Nanobody designs against Loigolactobacillus arsenate reductase

This site on the arsenate reductase of Loigolactobacillus posed a problem of mixed chemistry. Its helices and loops set leucines and alanines beside charged side chains and accessible backbone, so a binder had to cover greasy surface without stranding polar groups.

Target sequence: MMIQMYFHTSDPAKNKMARWFQQHQISLQSRNILRQPLTRPEIKHLFLMTANGSDDLLAKRSKATQALALDLEKLSFNQLVALIQKHPQILKNPIVFDDRSLLTGFNLEKVGVFIPQKQRKKERRSLFDQLYSAELI

Starting nanobody (VHH, 118 residues): QVQLQESGGGLVQAGGSLRLSCAASGTTSLIVSSGWYRQAPGKEREFVATISRSGNTGYADSVKGRFTISRDNAKNTVYLQMNSLKPEDTAVYYCAVIVITDSYYEYWGQGTQVTVSS

Co-folded model of the target and the binder:
């Protein structure tokens, strides 16, 4: 599965995320979810990829979320999915995921999970070679 | 199905007060949020205030401290108390409610005119 980025706002976090993937030469499929809305199965898939459900996905303190003044914790799962489909701005921004991992917002400590395994092995070997060369001298 | 009836609009001098009412009928037990929106001529409709089923409120920055949203559950009525009114508050005010089942629905009133003279 190609790495996906869902965004509703071109804010600093979204821009930092896009730049990070470009700098690492990792292909990223971006989707403006205000222009191309999420389907209910796509929203449910995001929940399946989270450890903490709405705490991981929702920007509960954002202006968009506060303006709805909803009791988010009292909504059923299907009600929450319907709400997100109508008002994607209540989601954290951006959301990046593949088959294994999901990250909300730009986090330099966590974003490295999207580096392909072949690239990680190459970088480790190069560091090892440098250390080995220094020790022999 | 939800029907909404606004009342309480009118003409008021700057610095004055008005209280808008929104009476809801129909399947009102399904309402999860109620709110007020406004539209001035030539402008887009804008958010004013909301109140959740549990009483959590939200306000637009332009009305904080001057407007108060409240609800009477026995009457299925939502109120907007508007104090310290300014000419820029002049608009048609709409009541709206959110119903969420397997689908998302919004129901809107017909609007009530508020005019604030300088």
């Amino acid at each position: 599965m190609m790495i996906q980025m869902y965004f509703h706002t071109s804010d600093p976090a979204k821009n930092k995320m896009a730049r990070w993937f470009q700098q690492h030469q990792i292909s990223l499929q971006s989707r403006n979810i205000l222009r191309q809305p999420l389907t209910r199965p796509e929203i449910k898939h995001l929940f399946l990829m989270t450890a903490n459900g709405s705490d991981d996905l929702l920007a509960k303190r954002s202006k968009a979320t506060q303006a709805l003044a909803l009791d988010l914790e009292k909504l059923s799962f299907n009600q929450l999915v319907a709400l997100i489909q109508k008002h994607p701005q209540i989601l954290k921004n951006p959301i990046v995921f593949d088959d294994r991992s999901l990250l909300t917002g730009f986090n330099l400590e966590k974003v490295g999970v999207f580096i392909p395994q072949k690239q990680r092995k190459k970088e480790r070997r190069s560091l090892f070679d440098q250390l080995y060369s220094a020790e022999l001298i | 199905q939800v029907q909404l009836q606004e009342s309480g609009g009118g003409l008021v001098q700057a610095g004055g007060s008005l209280r808008l009412s929104c009476a809801a009928s129909g399947t009102t037990s399904l309402i999860v949020s109620s709110g007020w929106y406004r539209q001035a001529p030539g402008k887009e409709r804008e958010f004013v205030a909301t109140i959740s089923r549990s009483g959590n409120t939200g306000y637009a920055d332009s009305v904080k401290g001057r407007f108060t949203i409240s609800r009477d559950n026995a009457k299925n009525t939502v109120y907007l108390q508007m104090n310290s009114l300014k000419p820029e508050d002049t608009a048609v005010y709409y009541c709206a409610v959110i119903v969420i089942t397997d689908s998302y629905y919004e129901y809107w009133g017909q609007g009530t005119q508020v005019t604030v003279s300088s």

All structures and binding outcomes here were computed, and none was measured. Numbering runs sequentially along each chain and follows no antibody scheme.

In the starting model, the binder's CDR1 (Val32, Ser33), CDR2 (Thr50, Ser52, Ser54, Asn56) and framework Phe47 held the target from Ala67 to Asp71, while framework Asp61 paired with target Lys63. In CDR3, Ile100 lay against target Leu75, Gln79 and Leu83, Asp102 reached Arg40, and Tyr104 met Leu83, Lys86 and His87. Each set of swaps was made on the working design, meaning the best so far.

Taken as a whole, the L30S+G58F variant was predicted to bind far more tightly than the start. In CDR2, Gly58 had only grazed target Gln66 and Ala69, whereas Phe58 rested against helical Lys63, Gln66 and Ala67. Binder Ser52 also gained contact with target Ala69, and Ser54 a hydrogen bond to Lys74. Position 30 in CDR1 had no stable partner either way, so surface burial by the ring seemed the likelier cause. Both swaps were kept.

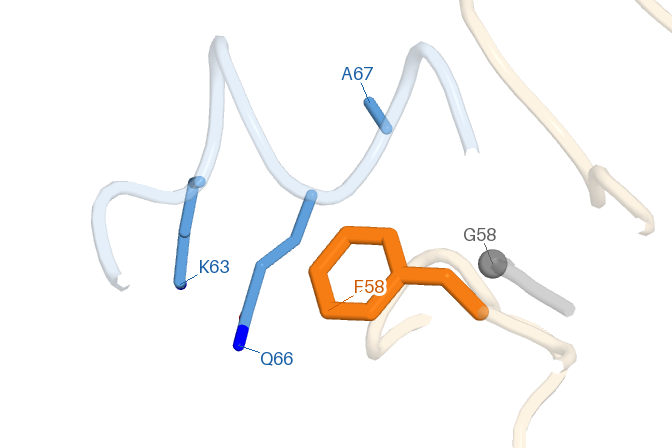
G58F beside target Lys63, Gln66 and Ala67, with the old side chain gray, the new one orange and target residues blue. Throughout, dashed lines are the polar contacts of just the one model drawn; the text counts only contacts that most of the models share.

With V32W+S33Y, the complex was expected to form far less readily. Both CDR1 residues had touched target Leu70, and Ser33 had hydrogen-bonded to the backbone of Leu68 and Ala69. The variant could not be placed reliably, perhaps because aromatic side chains crowded this close approach. The working design stood.

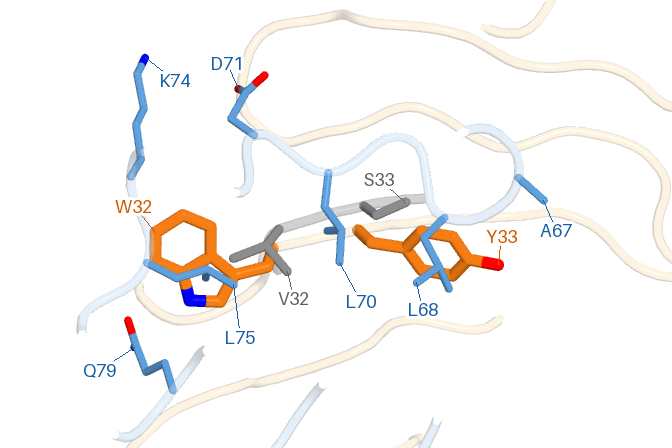
V32W and S33Y near target Leu68, Leu70, Leu75 and Gln79.

After F58N+S103T, predicted affinity fell sharply. Asn58 touched target Gln66 and hydrogen-bonded to its backbone, but gave up the ring's contacts with Lys63 and Ala67. Binder Ser33, Thr50 and Ile100 also lost contacts. In CDR3, Thr103 brushed target Ala82 as well as Arg40, which serine had already grazed. Neither swap was kept.

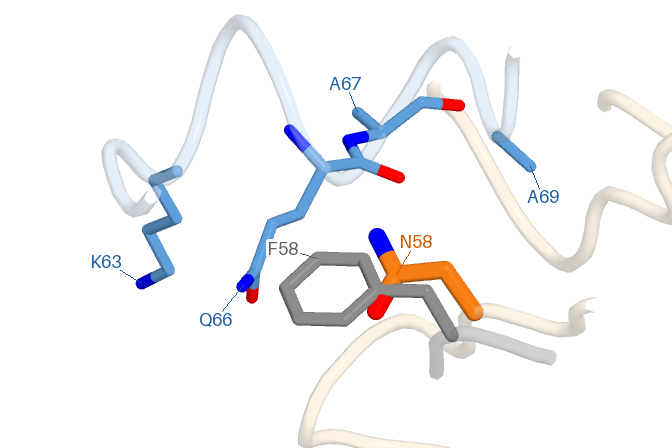
F58N beside target Lys63, Gln66, Ala67 and Ala69.

The computed affinity of F58N+S103G came out far behind the working design, and the pair was dropped. Asn58 again engaged only target Gln66, while Gly103 skimmed Arg40 and Ala82. A similar loss with a different residue at 103 pointed to the shared swap, suggesting that a hydrogen bond could not replace the ring's broad contact.

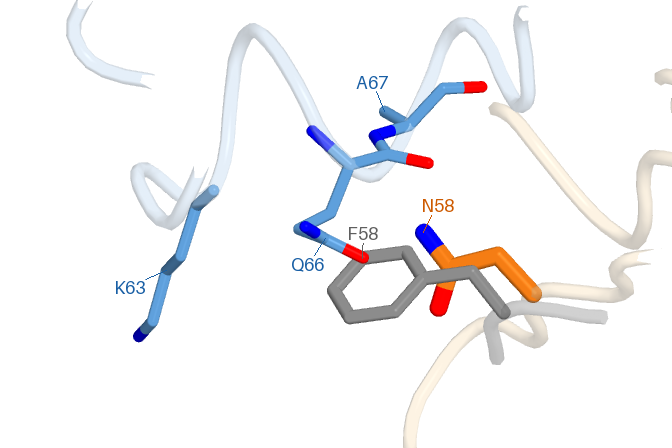
F58N with target Lys63, Gln66 and Ala67.

The S30L+S103T variant was modelled as binding more tightly than the working design. The restored Leu30 still had no lasting target contact, and position 103 traded a glancing touch on target Arg40 for one on Ala82. These contacts did not explain the gain, but the result added to the suspicion that Asn58 had caused the earlier losses. Both swaps were carried forward.

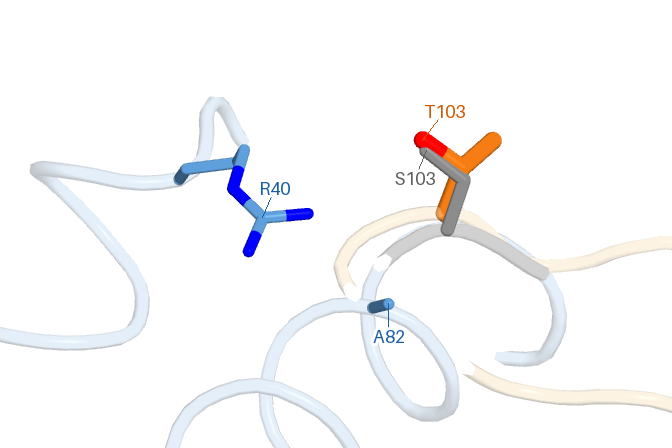
S103T near target Arg40 and Ala82.

Once the binder underwent T50K+S52D, its complex was predicted to form far less readily. In CDR2, Thr50 had touched target Ala67 and bonded to its backbone, while Ser52 had lain against Ala69 and Leu70 and bonded to Asp71. No dependable pose emerged. Lysine may have been too long, and aspartate may have repelled Asp71. Both were discarded.

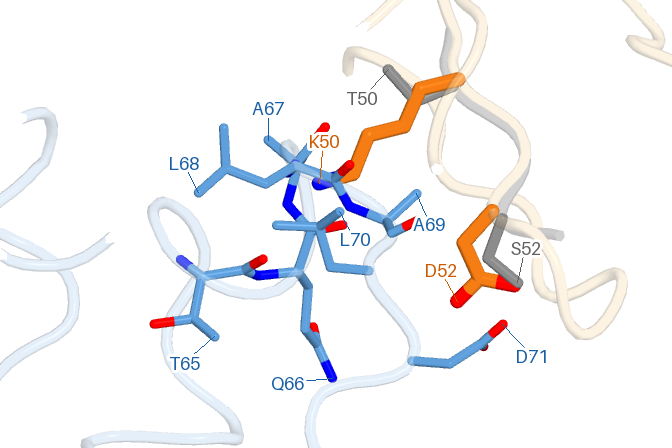
T50K and S52D laid onto the earlier design's pose, along target Thr65 to Asp71.

With S52V+F58N, expected affinity dropped steeply, and the working design was unchanged. Valine lacked the hydroxyl that Ser52 had offered target Asp71, and asparagine lacked the ring that had covered Lys63, Gln66 and Ala67. The variant's placement was uncertain, and since F58N had already accompanied large losses, valine's share could not be judged.

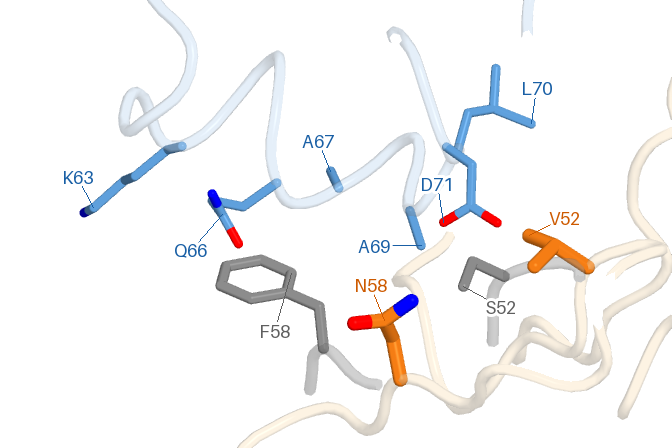
S52V and F58N near target Lys63, Gln66, Ala69 and Asp71.

Set against the working design, T50V+S54Y came out far behind in predicted affinity. Val50 touched target Ala67 and Ala69 but lost threonine's bond to the Ala67 backbone. Tyr54, also in CDR2, leaned on Asp71 and Lys74, to which serine had hydrogen-bonded. Trading polar bonds for plain contact probably cost more than a new bond from binder Asn56 to Asp71 returned. Neither swap was retained.

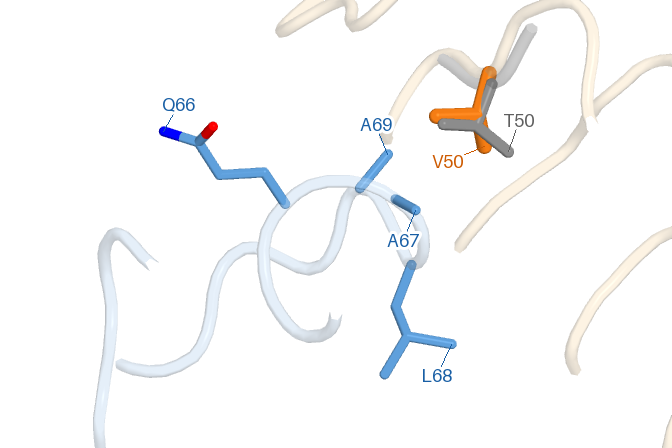
T50V beside target Gln66, Ala67, Leu68 and Ala69.

The S52I+I98Y design was predicted to bind far less tightly and was set aside. Isoleucine removed the Ser52 hydroxyl that had bonded to target Asp71, and tyrosine added bulk in CDR3 where Ile98 had scarcely reached Leu68. With no trustworthy pose, crowding at either position remained only a possibility.

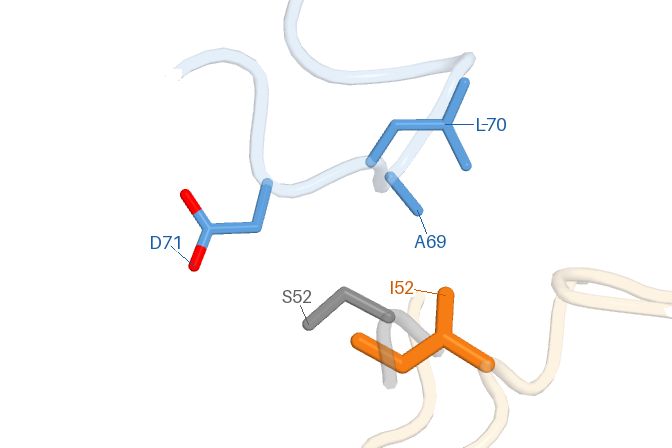
S52I next to target Ala69, Leu70 and Asp71.

With F58H+T103M, the modelled complex formed far less readily. His58 kept contact with target Gln66 and Ala67 but not Lys63, and Met103 only brushed Arg40 and Ala82. Binder Ser33 lost its bond to target Ala69, and Ile100 its contact with Leu75. A smaller, more polar ring may have covered the helix less well than phenylalanine. The swaps were dropped.

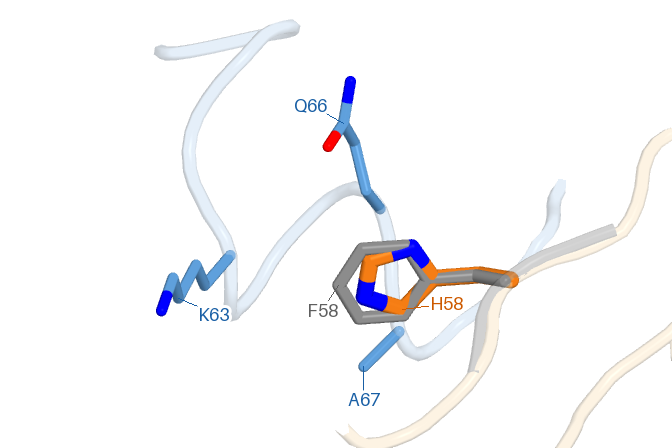
F58H beside target Lys63, Gln66 and Ala67.

Following S33N+T50P, computed affinity decreased. Asn33 preserved the bond to the target's Leu68 backbone and the contact with Leu70, but not the bond to Ala69. Pro50, which had no hydrogen to donate, left Ala67 for Ala69, and binder Ile100 came away from target Leu70 and Leu75. Poorer pairing with the backbone was a plausible cause. The working design stood.

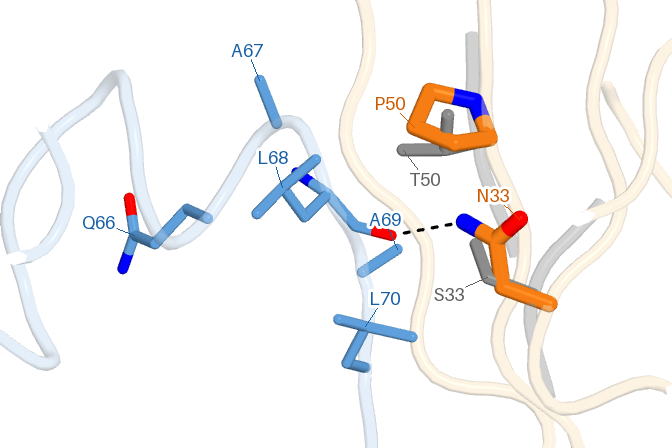
S33N and T50P along target Gln66 to Leu70.

The predicted affinity of V32E+R53M came out ahead of the working design. Val32 had rested on target Leu70, whereas Glu32 hydrogen-bonded to Gln79. In CDR2, position 53 only grazed Asp71, whether as arginine or methionine. Glutamate's reach to the glutamine amide offered a reasonable explanation, although neither swap was tested alone. Both joined the working design.

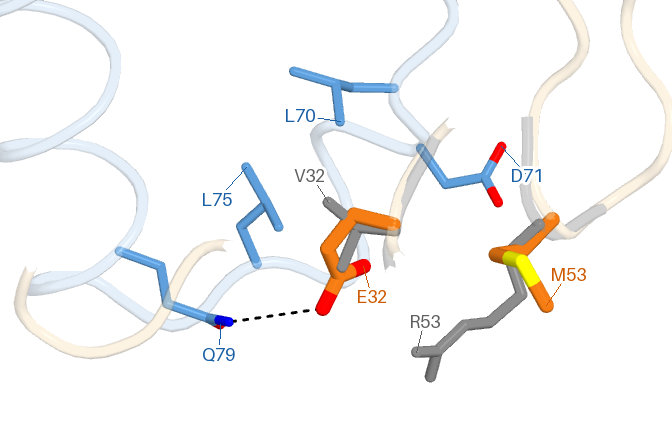
V32E and R53M near target Leu70, Asp71, Leu75 and Gln79.

The S54N+Y104A variant was expected to bind far less tightly. Asn54 lost serine's hydrogen bonds to target Asp71, and binder Ser52 let go of that residue too. Ala104 still touched target Leu83 and made a backbone bond to Lys86, but the tyrosine's coverage of Lys86 and His87 and its bond to His87 were gone. Either loss could have mattered, and neither swap was kept.

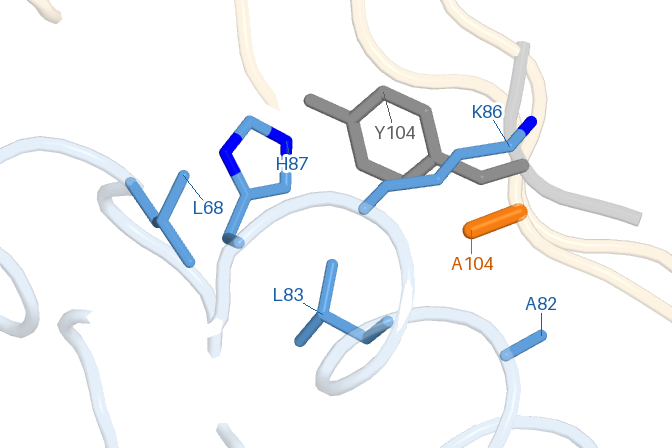
Y104A beside target Leu83, Lys86 and His87.

After I98T+T103E in CDR3, the complex was predicted to form less readily. Glu103 turned a faint touch on target Arg40 into a salt bridge, while Thr98 grazed Leu70 and no longer Leu68. Binder Ser33 lost its bond to target Ala69. The bridge may have repaid too little of the cost of shedding water, or Ile98 may have supported the loop. Both swaps were discarded.

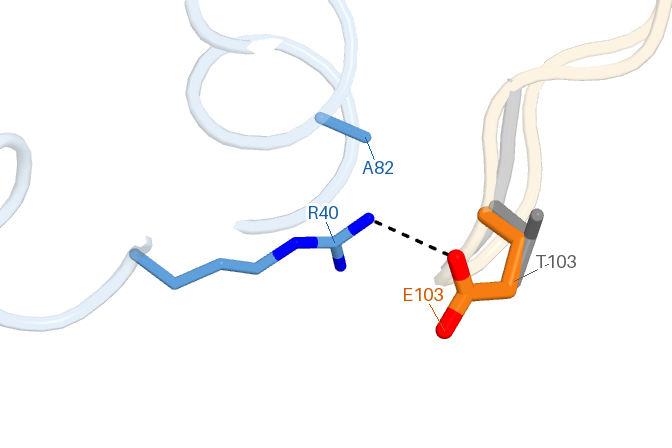
T103E near target Arg40 and Ala82.

With D102S+Y104F, modelled affinity decreased greatly. Ser102 lost the backbone hydrogen bond that Asp102 had made to target Arg40. Phe104 still lay against Leu83, Lys86 and His87 but had no hydroxyl for His87, which bonded to binder Glu106 instead. Binder Ser52 and Ser54 also lost bonds to target Asp71, suggesting a disturbance beyond CDR3. The working design was retained.

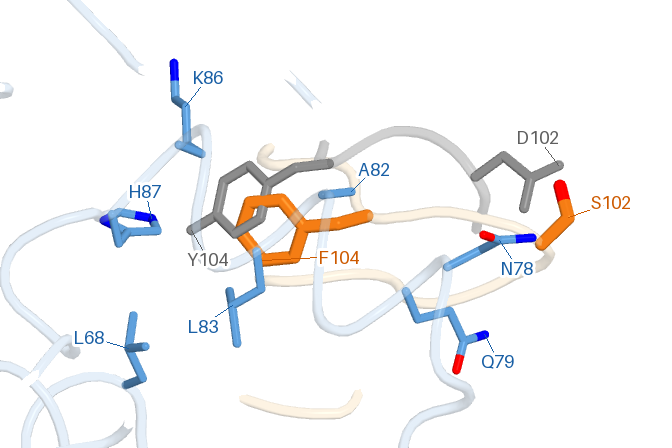
Y104F and D102S near target Gln79, Leu83, Lys86 and His87.

The best design overall carried V32E+R53M+G58F+S103T, with position 30 back at leucine. It was predicted to bind far better than the start, through a confidently modelled interface.

Final sequence: QVQLQESGGGLVQAGGSLRLSCAASGTTSLIESSGWYRQAPGKEREFVATISMSGNTFYADSVKGRFTISRDNAKNTVYLQMNSLKPEDTAVYYCAVIVITDTYYEYWGQGTQVTVSS

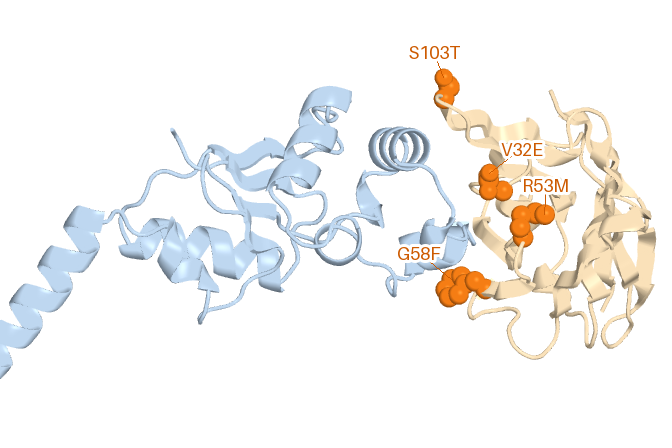
The final complex, with the target pale blue, the binder pale orange and side chains that differ from the start as orange spheres.

The predictions favored small hydroxyl side chains along the target's Ala67 to Asp71 stretch, with binder Ser33 and Thr50 bonding to backbone, and Ser52 and Ser54 to Asp71. Around these they favored larger surfaces: Phe58 against target Lys63, Gln66 and Ala67, and Tyr104 against Leu83, Lys86 and His87, with its hydroxyl intact. Binder Glu32 supplied a partner for target Gln79, and the Asp102 backbone one for Arg40. Binder Phe47 and Ile100 added nonpolar contact but were never varied.

Because swaps came in pairs, lessons for single positions remained inferences. The predictions disfavored designs that put bulky, charged or nonpolar residues at the small hydroxyl positions, replaced Phe58 with a polar residue, or trimmed Tyr104. They favored new contacts at the edges of the interface when the hydrogen bonds at its center were preserved.